Minibinder edits against holo-[acyl-carrier-protein] synthase

An arginine on a target loop, with binder side chains gathered around it, marked this site on holo-[acyl-carrier-protein] synthase from Actinomycetota. The structures and binding effects described here were all computed, not measured.

Target sequence: MTVIRTGTDLADVEDVIRGITSHGERYLARVFTVQERVDTGDDPERLAARFAAKEAVVKLLRPTRTDPVPLADVAVVLDEHGAPSVALAGAAAALAEAIGCGPIAISLSHERGLAVATAVALSER

Starting binder, 70 residues: MSPVAEEAFRKLKAKGVEAEHIRVLLGIVAQHEPEPPKSAEEAIELVKLYAGIYKNQPQYAFAREFLKKV

The two are predicted to dock like this:
């Protein structure tokens, strides 16, 4: 049986700024891929949109407390037209495979210090 | 648990953090960091880092209260 899975997240741009000011490069390296940092130029609003997208995807996958999914395992990638899509690695990819999750579609937006993302996929369970 | 992780555990417990929450956060550090922390201070900094990263995920909602205590 095919089911629809969704995830939604709001990210505060100030939380991203605090992560950077409190932890520096360690925060950036643990949350974002190298390509995401290149694509955003480390701009906090653009980073927050990726953060929200990663969180939305993780909510769609529904990991347990003892099975954490690193946010860097969910990458926002851009096509030649700048449209965002999702690439999964590591724990995120393993979880998606375990539930029979198809391609994950995402949409992002940001305004007034907030970023929002939605994620949708068809899944076997 | 390593001696470094045990010392970090004791320091966080002394700040009033629930033992189970400390174990979860130290587990995340062990799972995600390429090398183990070299001191209890570094372990605690990494726990704070991951608590901040994960505080918006429902299964880690306790991380918000943890960050207030430390």
């Amino acid at each position: 049986m095919t089911v629809i899975r969704t995830g939604t997240d709001l990210a505060d741009v100030e939380d991203v700024i605090r992560g950077i000011t409190s932890h520096g490069e360690r925060y950036l390296a643990r949350v974002f891929t190298v390509q995401e940092r290149v694509d955003t130029g480390d701009d906090p609003e653009r980073l927050a949109a990726r953060f929200a997208a990663k969180e939305a995807v993780v909510k769609l996958l529904r990991p347990t407390r003892t099975d954490p999914v690193p946010l860097a395992d969910v990458a926002v990638v851009l096509d030649e037209h700048g449209a965002p899509s999702v690439a999964l690695a590591g724990a995120a990819a393993a979880l998606a495979e375990a539930i029979g999750c198809g391609p994950i579609a995402i949409s992002l937006s940001h305004e007034r210090g907030l970023a929002v993302a939605t994620a949708v996929a068809l899944s076997e369970r | 648990m390593s001696p470094v992780a045990e010392e970090a555990f004791r320091k966080l417990k002394a700040k009033g953090v629930e033992a189970e929450h400390i174990r979860v956060l130290l587990g995340i550090v062990a799972q995600h960091e390429p090398e183990p922390p070299k001191s209890a201070e570094e372990a605690i900094e990494l726990v704070k880092l991951y608590a901040g990263i994960y505080k918006n995920q429902p299964q880690y909602a306790f991380a918000r209260e943890f960050l207030k205590k430390v």

That arginine, R65, was met by binder V24, Q59, Y60 and F62. The binder's second helix lay along target P68 and P70 in the same loop, while its third faced a helical patch containing target H23, R26, Y27 and R30. Each mutant was compared with the baseline, the best design up to that point. Edits always refer to the binder.

E33A+Y54H ranked worse than the start. Loop residue 33 lost its salt bridge to target R30. In the third helix, histidine only grazed target V69, whereas tyrosine had packed against it and hydrogen-bonded to its backbone. New polar contacts elsewhere apparently did not compensate, and the two edits' effects could not be separated.

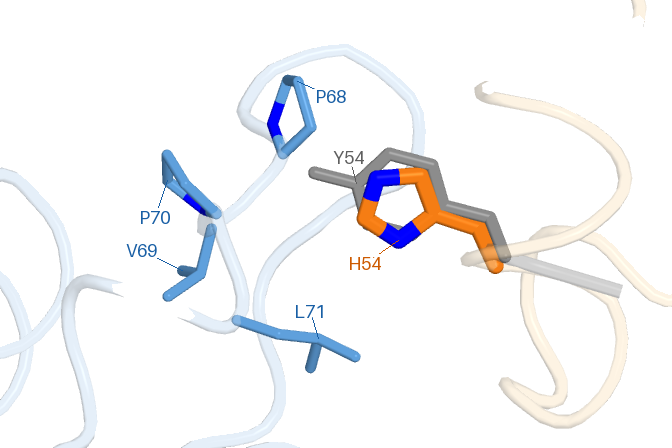
Y54H beside target P68, V69, P70 and L71, with the old side chain gray, the new one orange and target residues blue. Each close-up shows one of several predicted models, with close polar atoms joined by dashes; some don't hold up in repeat predictions, and the text doesn't count them.

E42Y ranked about level with the baseline and was not kept. This third-helix glutamate had formed a salt bridge with target R26, and tyrosine packed against the arginine instead. Either that packing made up the difference or the bridge contributed little.

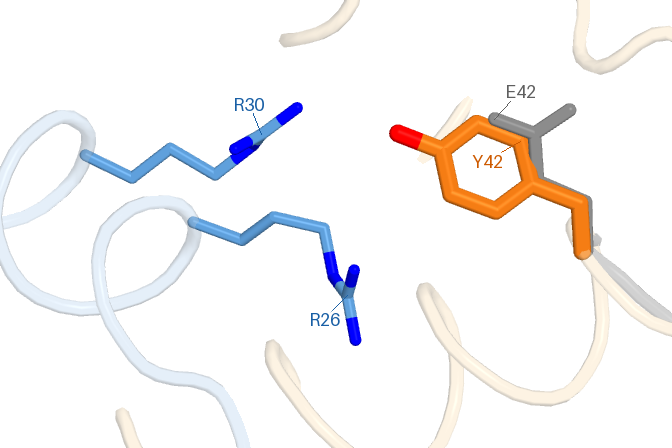
E42Y with target R26 and R30.

E42R was predicted to bind more weakly. It placed a positive charge close to target R26, probably turning attraction into repulsion. Binder Y54 also stopped packing against target V69.

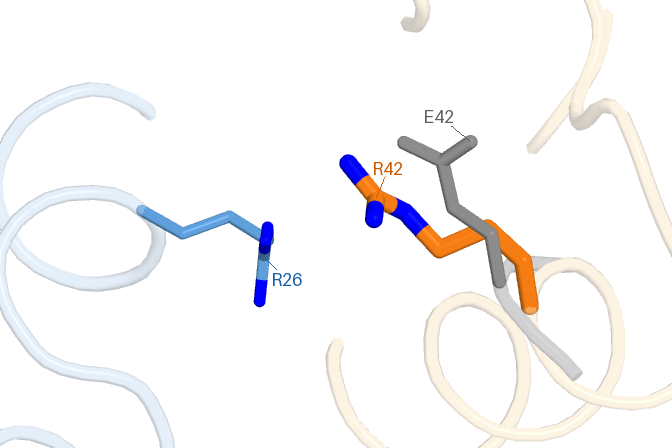
E42R with target R26.

Y54H+Q57E ranked better and became the baseline. H54 only brushed target V69 and L71, giving up the tyrosine's hydrogen bond. Loop residue 57 shifted from target V58 to pack against target E55, a like charge. These contacts did not explain the gain, and neither edit could be credited alone. Since Y54H appeared here too, E33A became the likelier liability in the first mutant.

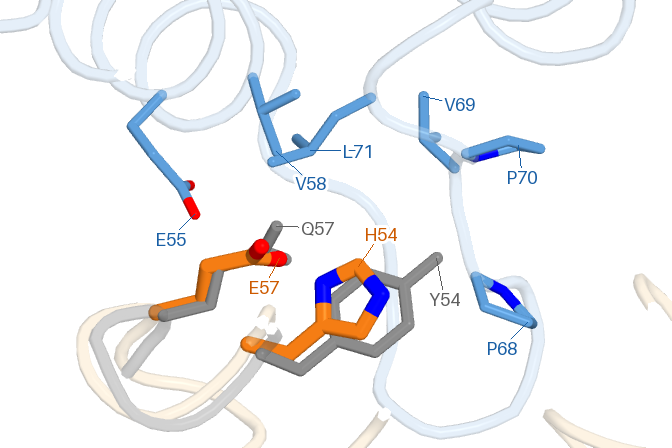
Q57E and Y54H with target E55, V58, P68, V69, P70 and L71.

E33R+P34K ranked far lower, and the complex could not be modelled with confidence. In the baseline, binder E33 paired with target R30, which binder P34 just grazed. Two positive side chains beside that arginine may have been repelled, and removing proline may have loosened the loop.

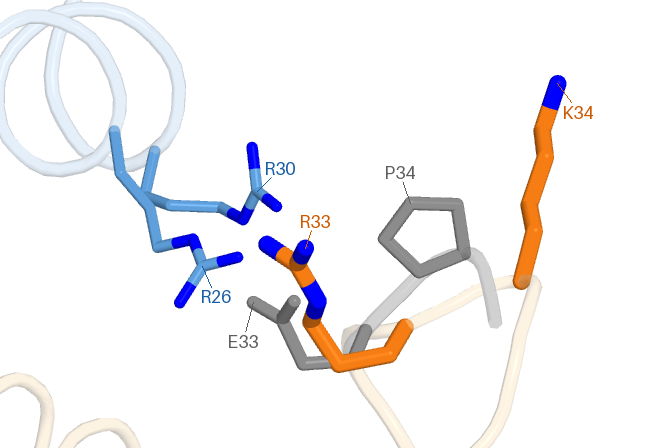
E33R+P34K laid onto the earlier design's pose, with target R26 and R30.

E33L was strongly disfavored by the calculation, which found no reliable binding arrangement. Leucine could not replace the salt bridge to target R30. This single edit suggested that losing the carboxylate was damaging even without an added positive charge, consistent with both earlier mutants at this position.

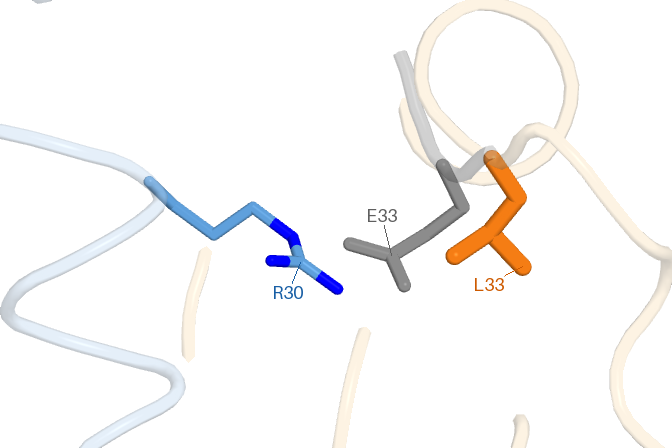
E33L laid onto the earlier design's pose, with target R30.

L46I was predicted to bind more tightly and was carried forward. Both side chains packed against target R26 from the third helix, but other contacts changed. Binder E33 now also bridged to target R26, binder P34 packed against target R30, and binder Q31 hydrogen-bonded to the backbone of target T66. Isoleucine, which branches nearer the backbone, may have let the binder settle more closely.

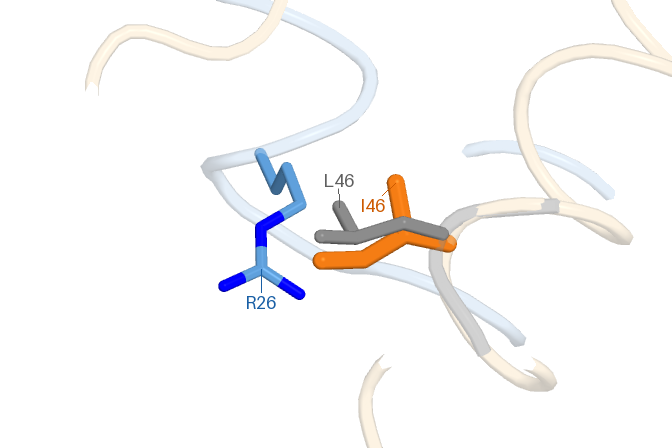
L46I with target R26.

H54L ranked worse. Histidine had lightly touched target E55, V69 and L71, while leucine only grazed target P68. Binder Q31 lost its contacts with target T66 and P68, and binder V24 left target R65. Although binder Y60 picked up packing on target P68, leucine seemed to unsettle the second helix's fit along the loop.

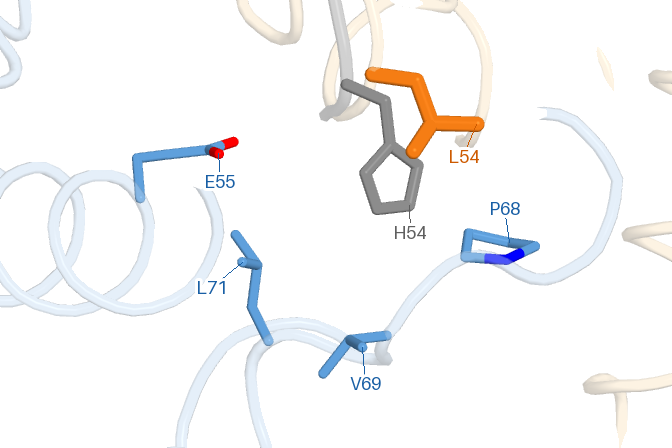
H54L with target E55, P68, V69 and L71.

With Q59R, predicted binding was much weaker. The loop glutamine had packed against target T64 and R65, with a backbone hydrogen bond to the latter. Arginine hardly reached either, and binder E20, I28 and Q31 lost contacts with target R65, P68 and T66, respectively. A longer, positive side chain beside the target's arginine plausibly displaced the binder.

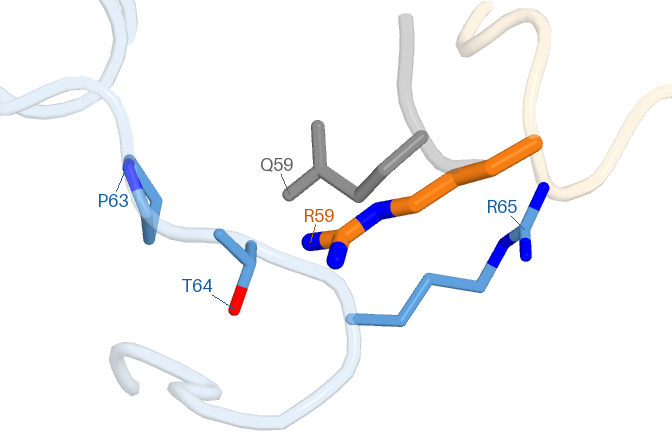
Q59R with target P63, T64 and R65.

H32L ranked higher and became the baseline. In the second helix, histidine had hydrogen-bonded to the backbone of target P68 and packed against target P68, V69 and P70. Leucine retained only the packing on the prolines, while binder H54 now packed against target L71. A nonpolar side chain probably suited the proline rings well enough to outweigh the lost bond.

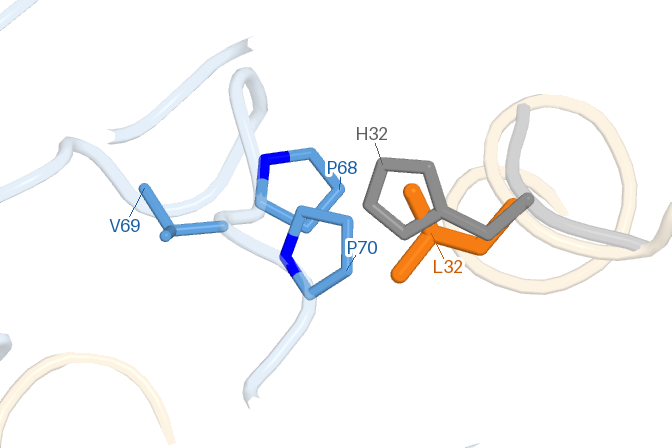
H32L with target P68, V69 and P70.

E45S left the ranking essentially unchanged and was not adopted. Glutamate and serine alike only skimmed target H23, suggesting that this third-helix position was peripheral. A new hydrogen bond between binder N56 and target D9 brought no evident benefit.

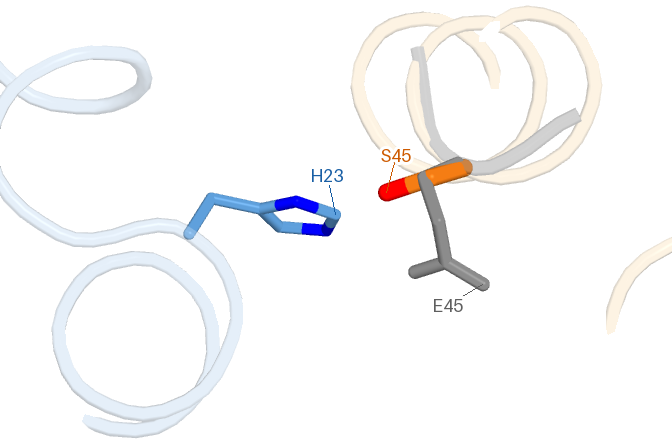
E45S with target H23.

L49R ranked far worse, with no dependable model of the complex. The third-helix leucine had nestled against target H23, R26 and Y27. Arginine would probably have forced a long, charged group into that packing, close to the target's own positive charges.

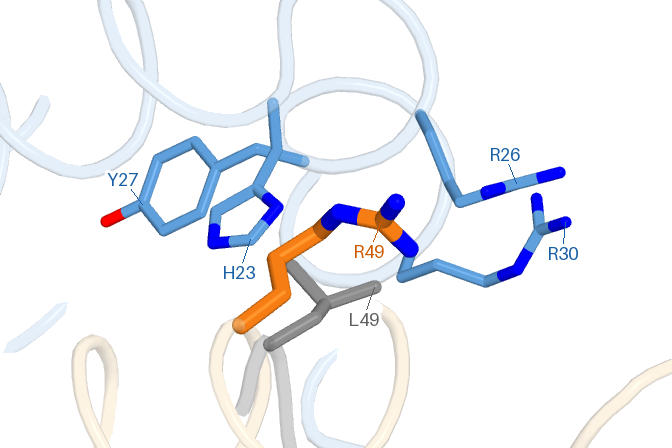
L49R laid onto the earlier design's pose, with target H23, R26, Y27 and R30.

E42Q made no appreciable difference to predicted binding, so glutamate stayed. Glutamine gave up the salt bridge and made only faint contact with target R26. Together with the tyrosine result, this suggested that the bridge was dispensable.

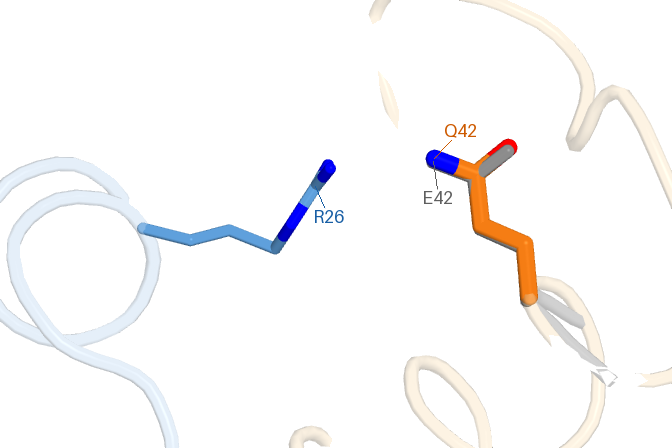
E42Q with target R26.

The calculation heavily disfavored Y60D. The loop tyrosine had packed against target R65 and hydrogen-bonded to its backbone, but aspartate scarcely touched it. Binder E20 and V24 also lost hold of that arginine, and binder I53 left target Y27. An opposite charge was apparently no substitute for the ring's reach and surface.

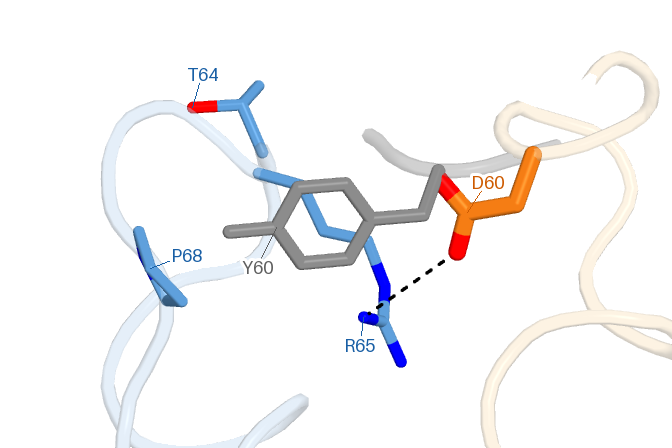
Y60D with target T64, R65 and P68.

Q31F ranked lower. Phenylalanine preserved the second helix's packing against target P68 but could not supply glutamine's hydrogen bond to the backbone of target T66. That loss was the likely cost.

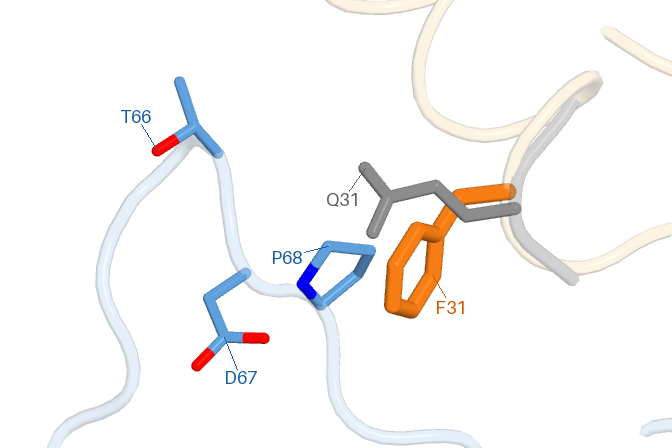
Q31F with target T66, D67 and P68.

E42R, tried again on the updated baseline, ranked far lower and yielded no trustworthy complex. It removed the salt bridge to target R26, but the neutral replacements had done so without penalty. The added positive charge was again the probable cause.

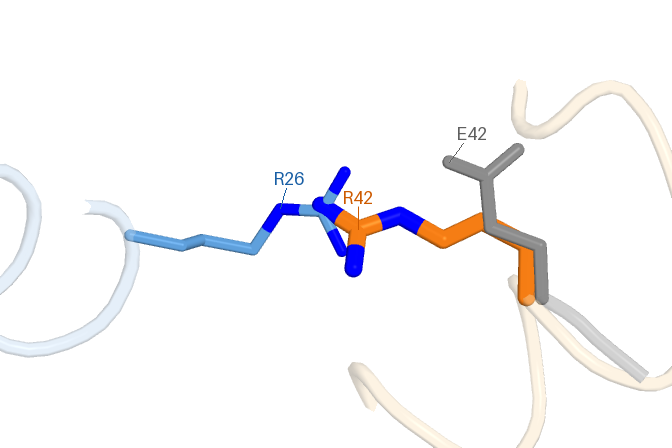
E42R laid onto the earlier design's pose, with target R26.

The best design overall carried H32L+L46I+Y54H+Q57E. It ranked far better than the start, and its interface was predicted with confidence.

Final sequence: MSPVAEEAFRKLKAKGVEAEHIRVLLGIVAQLEPEPPKSAEEAIEIVKLYAGIHKNEPQYAFAREFLKKV

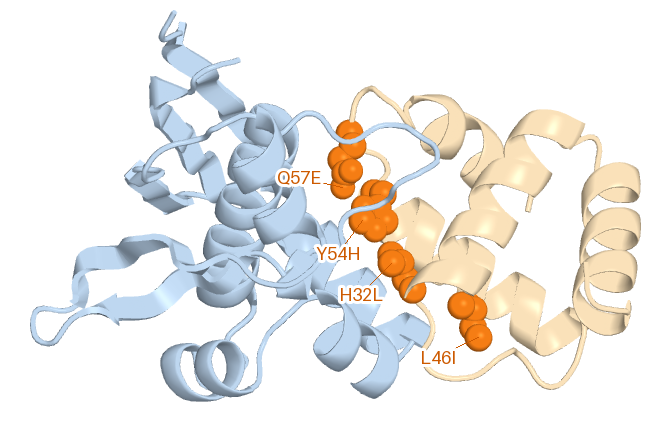
The whole final complex, with the target pale blue, the binder pale orange and side chains that differ from the start as orange spheres.

On the target's helical patch, the predictions favored an acidic side chain at binder position 33, paired with target R26 and R30. They also favored nonpolar packing, with leucine at binder 49 against target H23, R26 and Y27, and isoleucine at binder 46 against target R26. Binder 42 accepted glutamate, glutamine or tyrosine, and binder 45 mattered little.

Along the target's loop, they favored leucine at binder 32 over the prolines, a hydrogen-bonding glutamine at binder 31, and binder Q59 and Y60 against target R65. Histidine did better than leucine at binder 54, while E57 was supported only in combination with that histidine. The edits to avoid, by these predictions, were those that put positive charge beside the target's arginines, removed the acid at binder 33, or traded the ring at binder 60 for a short, charged side chain.